Biochemist: How does a small protein grip a site that mixes exposed backbone, greasy side chains and charges of both signs? That is the problem for this 78-residue minibinder against the catalytic domain of mouse PARP11, a mono-ADP-ribosyltransferase.

The target sequence is: IPMPTHWENVNPDVPYQLVSLQNQTHEYNEVASLFGKTMDRNRIKRIQRIQNLDLWEFFCRKKAQLKKKRGVPQINEQMLFHGTSSEFVEAICIHNFDWRINGVHGAVFGKGTYFARDAAYSSRFCKDDIKHGNTFQIHGVSLQQRHLFRTYKSMFLARVLIGDYINGDSKYMRPPSKDGSYVNLYDSCVDDTWNPKIFVVFDANQIYPEYLIDFH

The binder starts as: MTMTLDVPEVDEDDDEGVLAYHRVLQRGYREFIALLRALRARATPEQRADYEAAERFFERRLEFAEDDIAELEARLAQ

Predicted starting complex, target first:
């Protein structure tokens, strides 16, 4: 499975790499444009591309599997936002999303990983990495200067294999069956099949965590 | 032990003042990170994880300050 041609300085000996995008590049502006549909793009501090060859290969293999299973040349694939606590960012970059570890709020549409079309919606679930007011303390050592511990939020823009989808339900732990069998399942769940804004997937390989967006 | 730093008041429209502000933050981040690294070398295993998390927090902010400095230096050089 070939890696994306635009990946830079790939080192196969590390679990992942973060590559900062320059704000004048097409790639940066595509990500910023998606973010900017519902949030002020001036709030963006940095956009990084996540380069994880293993997760990319798993994602590409899953995409091929779904194409074969559905007998189609293309699978419904979207770039979707995911807001999370900054403490989970590194784990997601290494291991992909795992709702059992990273948590999920509500789970109204199923017990899986939640993505949003709109950055503004996902931003409600971003937790500042540390909030300290005027003083930072650790084991009796303190720093008294709020300017040095300004808080930032992080969200992912992920490539998600949506496939065939249906309305979610809080009881789902996997996509529901299309025909009552245990083998012919939907690929994801949504909030509203007419105008889906929230997407739930239950297989981590349907996701590639492509961009990390730091914002204020 | 408490570390403090004199941060200048800055006018957001004054690029040279904003640059000076970020250079003060850069120095502060470097000094505090060095302190955390020294303390981590003598820490218990439980404390070591806390120091590593704090180091990552301030290293990330150091990167942001360095990006701001580079951008402002380029702008002021024009």

Structural biologist: Every structure and outcome here is computed, so each verdict reflects a modelled interface and not a measurement. Each step changes the parent sequence, meaning the best design so far.

Biochemist: Take Tyr21Gln/Arg60His. Binder Tyr21 hydrogen-bonds to target His147, while Arg60 forms salt bridges with target Asp129 and Asp214, bonds to Ser154 and lies near Arg46. Which binds more tightly, variant or parent?

Structural biologist: The parent is predicted to. The variant cannot be placed reliably on the target. Losing those polar contacts may be costly, but neither change can be singled out.

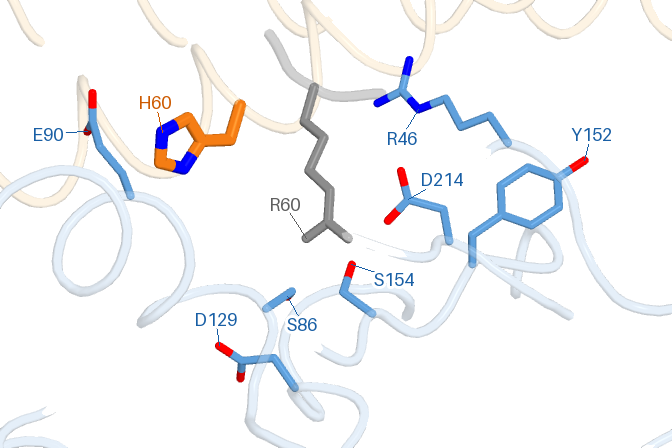
Arg60His is shown with the old side chain gray, the new one orange and target residues blue, including Arg46, Asp129 and Asp214. These views use one predicted model apiece and draw its polar contacts as dashes; the text counts only contacts that most of the models share.

Biochemist: What does Gly28Val/Arg61Glu do? Binder Gly28 grazes target Leu148, and Arg61 pairs with target Asp129, bonds to the Arg150 backbone and rests against Tyr152.

Structural biologist: It impairs predicted binding. There is no dependable model of the new contacts, though a carboxylate could repel target Asp129, and the added valine could also matter.

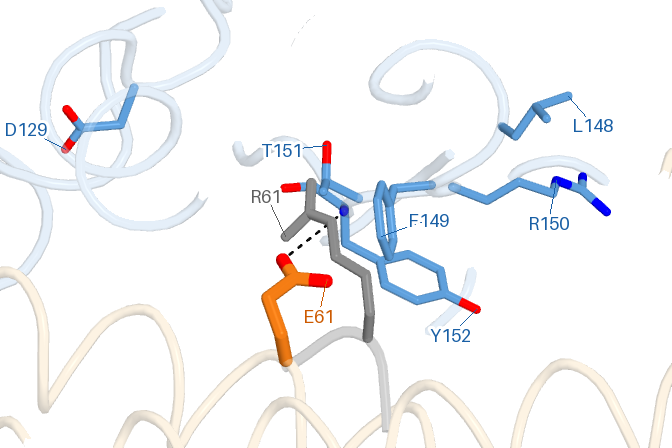
Arg61Glu is shown with target Asp129, Arg150 and Tyr152.

Biochemist: Binder Thr4 only brushes target Gln144. Does Thr4Ile make a better or a worse binder?

Structural biologist: Neither; the prediction stays comparable, and the parent is kept. The isoleucine's placement is uncertain, but threonine may have had little to lose.

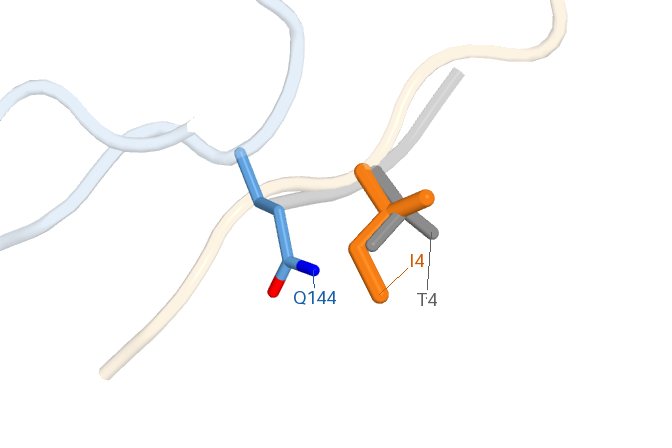
Thr4Ile is shown beside target Gln144.

Biochemist: Compare Leu36Ile/Phe64Tyr with the parent. Binder Leu36 just reaches target Ile138, and Phe64 lies against target Lys45, Arg46, Tyr152 and Asp214.

Structural biologist: They look equivalent in the prediction, so the parent stays. No trustworthy arrangement emerges, although both changes largely preserve the side chain's character.

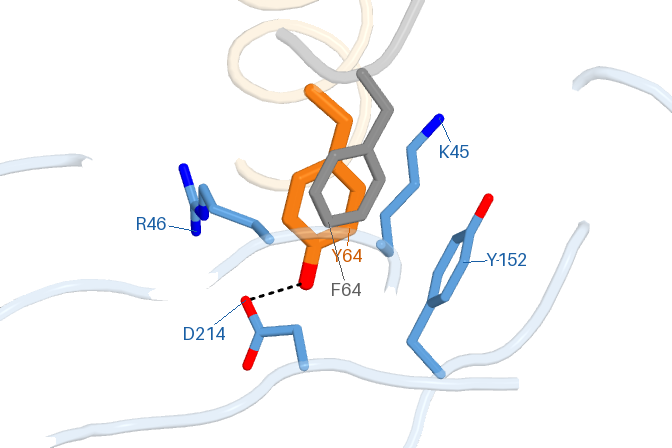
Phe64Tyr is shown among target Lys45, Arg46, Tyr152 and Asp214.

Biochemist: Explain the effect of Met3Thr/Arg60Met. Binder Met3 pairs its backbone with target Ser142 and Gln144 and touches Leu143. Arg60 has its salt bridges to target Asp129 and Asp214.

Structural biologist: Computed binding is about unchanged, and neither change is kept. The geometry is unresolved, but those salt bridges seem dispensable here, perhaps because repulsion from target Arg46 offsets them.

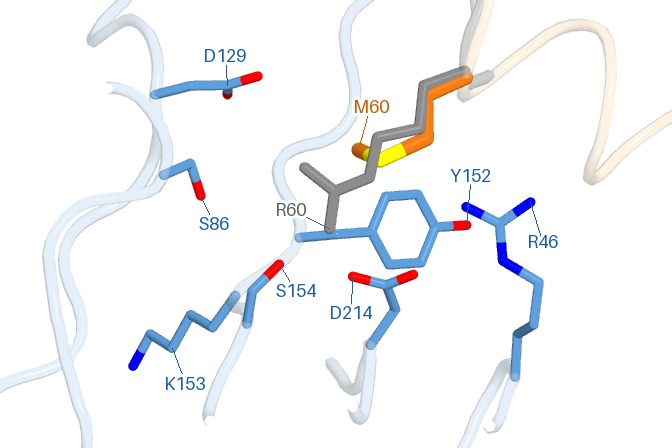
Arg60Met is shown with target Arg46, Asp129, Ser154 and Asp214.

Biochemist: Is Tyr51Phe/Phe64Leu better or worse? Binder Tyr51 sits against target Ile138 and His139, and Phe64 against target Lys45, Arg46, Tyr152 and Asp214.

Structural biologist: It is predicted to be a far better binder and becomes the parent sequence. Phe51 keeps the same partners, and Leu64 keeps all but Lys45. Elsewhere, binder Leu5 gains backbone hydrogen bonds with target Gln144 and Arg146, extending the strand pairing. Dropping a hydroxyl, trimming a ring, or both may let the binder seat better.

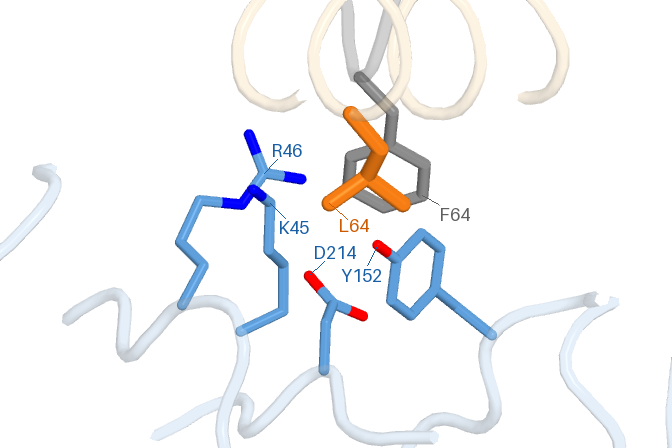
Phe64Leu is shown with target Lys45, Arg46, Tyr152 and Asp214.

Biochemist: Binder Phe57, in the second helix, now contacts target Ser86 and Asp129. Which binds more tightly, Phe57Leu or the parent?

Structural biologist: The variant does in the prediction, and it is carried forward. Leu57 meets target Ser86, Glu87 and Phe136. This lone change suggests that a smaller, branched side chain fits that partly polar spot better than a ring.

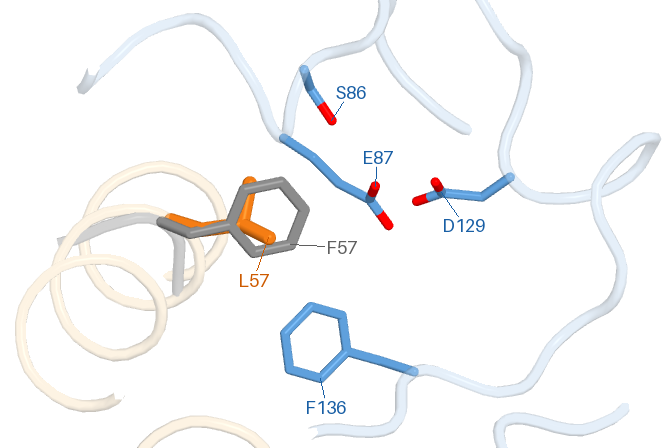
Phe57Leu is shown with target Ser86, Glu87, Asp129 and Phe136.

Biochemist: What does Met1Gln do? Binder Met1 makes backbone hydrogen bonds with target Gly140 and Ser142.

Structural biologist: It leaves modelled binding much the same, so methionine stays. Gln1 makes the same bonds, presumably because they need no particular side chain.

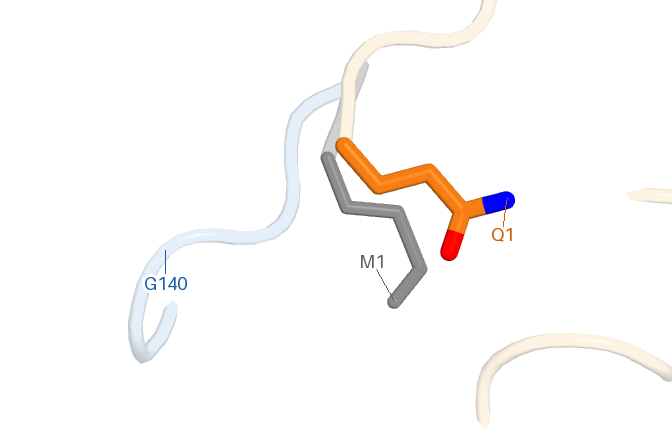
Met1Gln is shown beside target Gly140.

Biochemist: Assess Thr4His/Phe32Trp. Binder Thr4 touches target Arg146, while Phe32, in the first helix, covers target Phe136, Val141, Ser142 and Leu143. Better or worse?

Structural biologist: Neither; expected binding stays comparable, and the parent stands. His4 hydrogen-bonds to target Gln144 and Arg146. Trp32 keeps Leu143 but trades its other partners for Gln144 and Gln145. New polar bonds may balance lost hydrophobic contact.

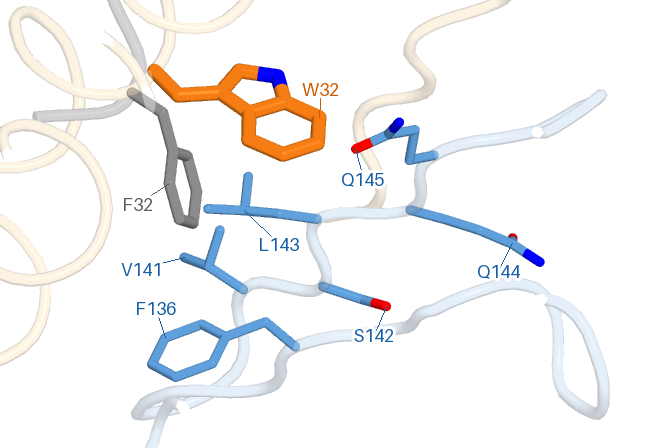
Phe32Trp is shown with target Phe136, Val141, Leu143 and Gln145.

Biochemist: How does Val18Leu/Leu72Ile compare with the parent? Binder Val18 touches target Phe149, and binder Leu72 has no consistent target contact.

Structural biologist: The variant is predicted to bind slightly more tightly, and both changes enter the parent sequence. Leu18 still meets Phe149, and Ile72 still lacks a steady partner. The longer leucine may fit the ring better, but the contacts do not settle the cause.

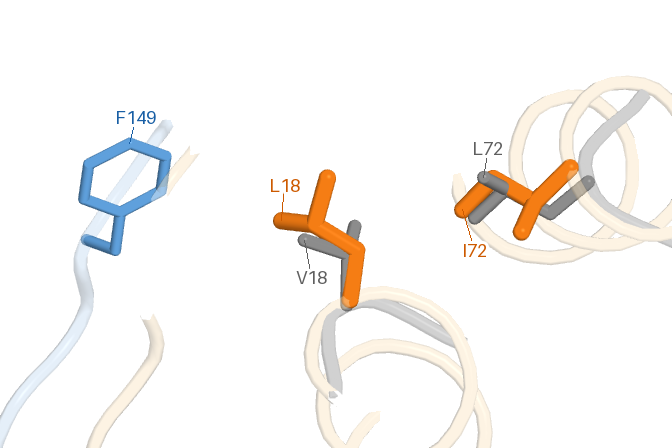
Val18Leu/Leu72Ile is shown with target Phe149.

Biochemist: Explain Met3Ile/Leu57Phe. Binder Met3 pairs with the target strand and leans on its Leu143, while Leu57 contacts target Ser86, Glu87 and Phe136.

Structural biologist: It weakens computed binding. Ile3 keeps the backbone bonds but loses Leu143, and Phe57 loses Glu87. The earlier single change at 57 makes the ring a likely contributor, though isoleucine may share the blame.

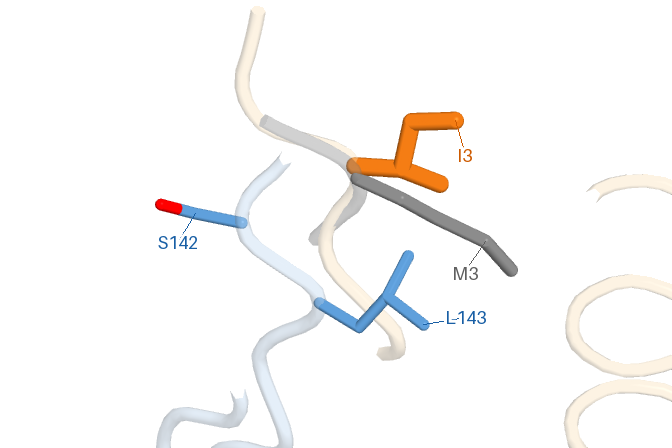
Met3Ile is shown with target Ser142 and Leu143.

Biochemist: Met3Lys/Leu57Tyr replaces those same binder residues, with the same starting contacts. Is that a better or a worse binder?

Structural biologist: A slightly worse one, by prediction. Lys3 preserves the strand pairing without touching target Leu143. Tyr57 keeps leucine's partners and adds a hydrogen bond to target Asp129, which may partly compensate for its bulk or for the lost methionine contact.

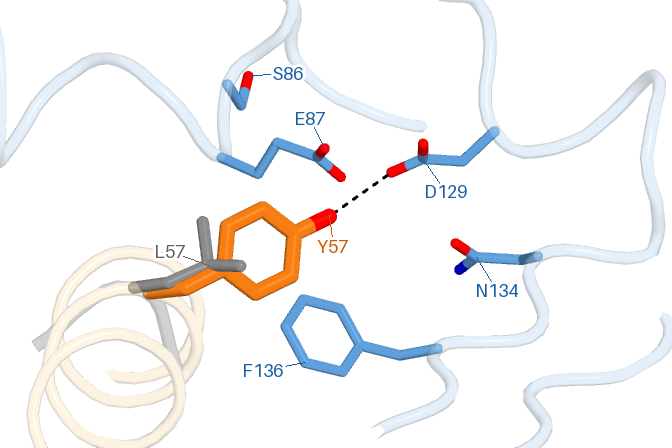
Leu57Tyr is shown with target Ser86, Glu87, Asp129 and Phe136.

Biochemist: Set Thr2Gln/Tyr21Ile against the parent. Binder Thr2 hydrogen-bonds to target Ser142. Tyr21 now lies on target Leu148 and Phe149 and bonds to the backbone of Phe149 and Arg150. Which binds more tightly?

Structural biologist: The parent, by a large predicted margin. The variant sits differently on the target, with Gln2 bonding to target Thr135 and Ile21 touching only Phe149. Isoleucine has no hydroxyl to hold the loop backbone, which may matter, but either change could drive the shift.

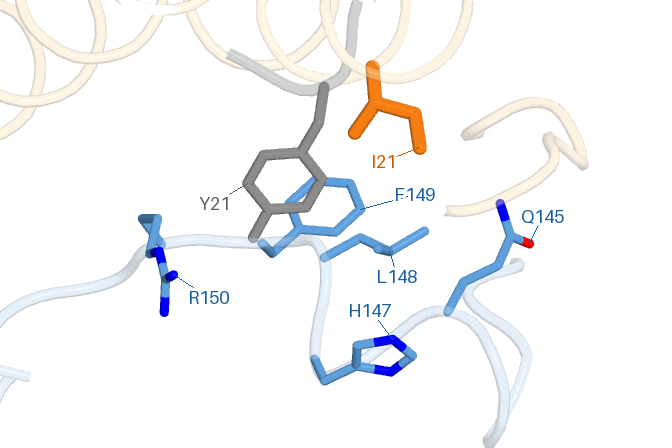
Tyr21Ile is shown with target Leu148, Phe149 and Arg150.

Biochemist: What does Met3Ile/Tyr21Arg do, given binder Met3 on target Leu143 and Tyr21 bonded to that target loop?

Structural biologist: It greatly impairs modelled binding. Ile3 retains both the strand pairing and Leu143 this time. Arg21 touches target Phe149 but loses the backbone bonds and brings positive charge near target Arg150. That makes arginine the likelier culprit, although its effect is not isolated.

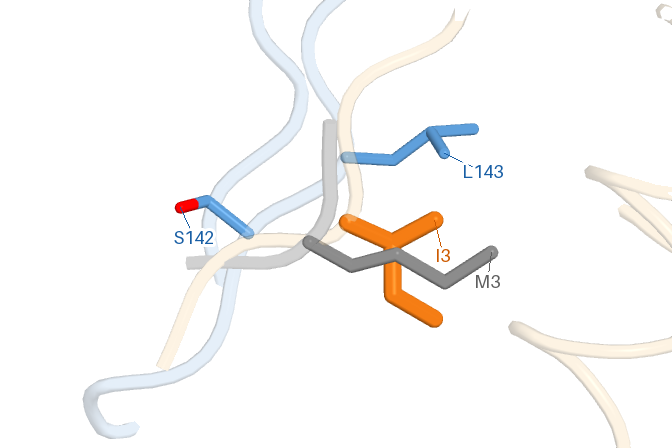
Met3Ile is shown alongside target Ser142 and Leu143.

Biochemist: Binder Phe51 contacts target Ile138 and His139, and Phe58 contacts target Phe136 and Leu143. Is Phe51Leu/Phe58Met better or worse?

Structural biologist: It is predicted to be a worse binder. Leu51 keeps its partners, but Met58 leaves Phe136 and Leu143 for target Phe149. Poorer coverage of that hydrophobic patch is a plausible reason, though the smaller residue at 51 may contribute.

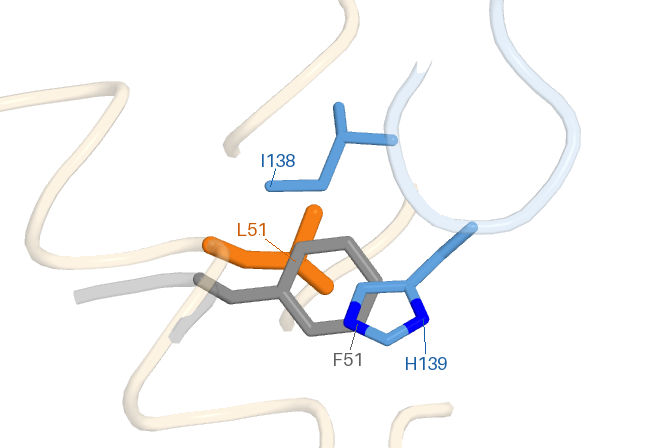
Phe51Leu is shown with target Ile138 and His139.

Biochemist: Compare Met1Gln/Tyr21Gln with the parent. Binder Met1 bonds through its backbone to target Gly140 and Ser142, and Tyr21 holds the target loop from Leu148 to Arg150.

Structural biologist: The parent is expected to bind more tightly. Gln1 keeps its bonds, whereas Gln21 retains only contact with Phe149. Since Met1Gln alone makes little difference in an earlier parent, losing the tyrosine probably explains this.

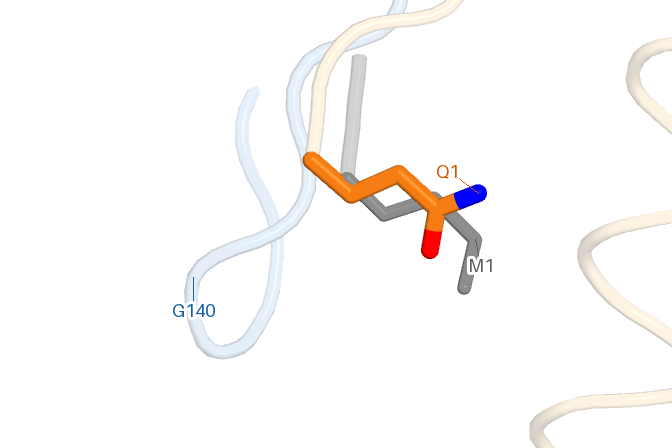
Met1Gln is shown next to target Gly140.

Biochemist: Which design comes out best overall?

Structural biologist: The one carrying Val18Leu/Tyr51Phe/Phe57Leu/Phe64Leu/Leu72Ile. It is predicted to bind far better than the start, with moderate confidence in its modelled interface.

Its sequence is: MTMTLDVPEVDEDDDEGLLAYHRVLQRGYREFIALLRALRARATPEQRADFEAAERLFERRLELAEDDIAEIEARLAQ

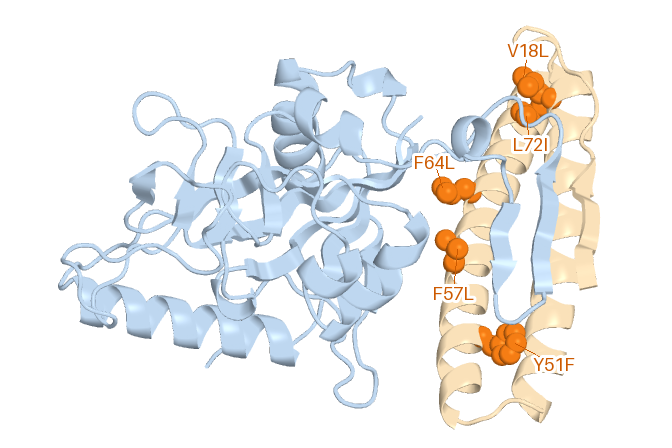
The whole complex is shown with the target pale blue, the binder pale orange and side chains that differ from the start as orange spheres.

Biochemist: So what does this target want from a binder?

Structural biologist: The predictions favor an N-terminal segment whose backbone, at binder positions 1, 3, 5 and 7, pairs with the target between Gly140 and Arg146. Side chains at 1 and 4 look tolerant, while no variant replacing Met3 improves on its parent.

On the first helix they favor Tyr21, whose ring and hydroxyl both engage the target loop around Phe149, with aliphatic Leu18 nearby. Binder Phe32, Phe51 and Phe58 cover the hydrophobic surface formed by target Phe136, Ile138 and Leu143. Leucine is preferred at 57, and Leu64 is favored together with Phe51. Around this core, binder Arg61 pairs with target Asp129, and acidic binder residues 63, 68 and 71 meet target Arg46 or Lys45.

The clearest things to avoid are phenylalanine at 57 and the loss of Tyr21, particularly for a positive charge facing target Arg150. More tentatively, because each comes with another change, the predictions also disfavor reversing the charge at 61 and giving up the rings at 51 and 58.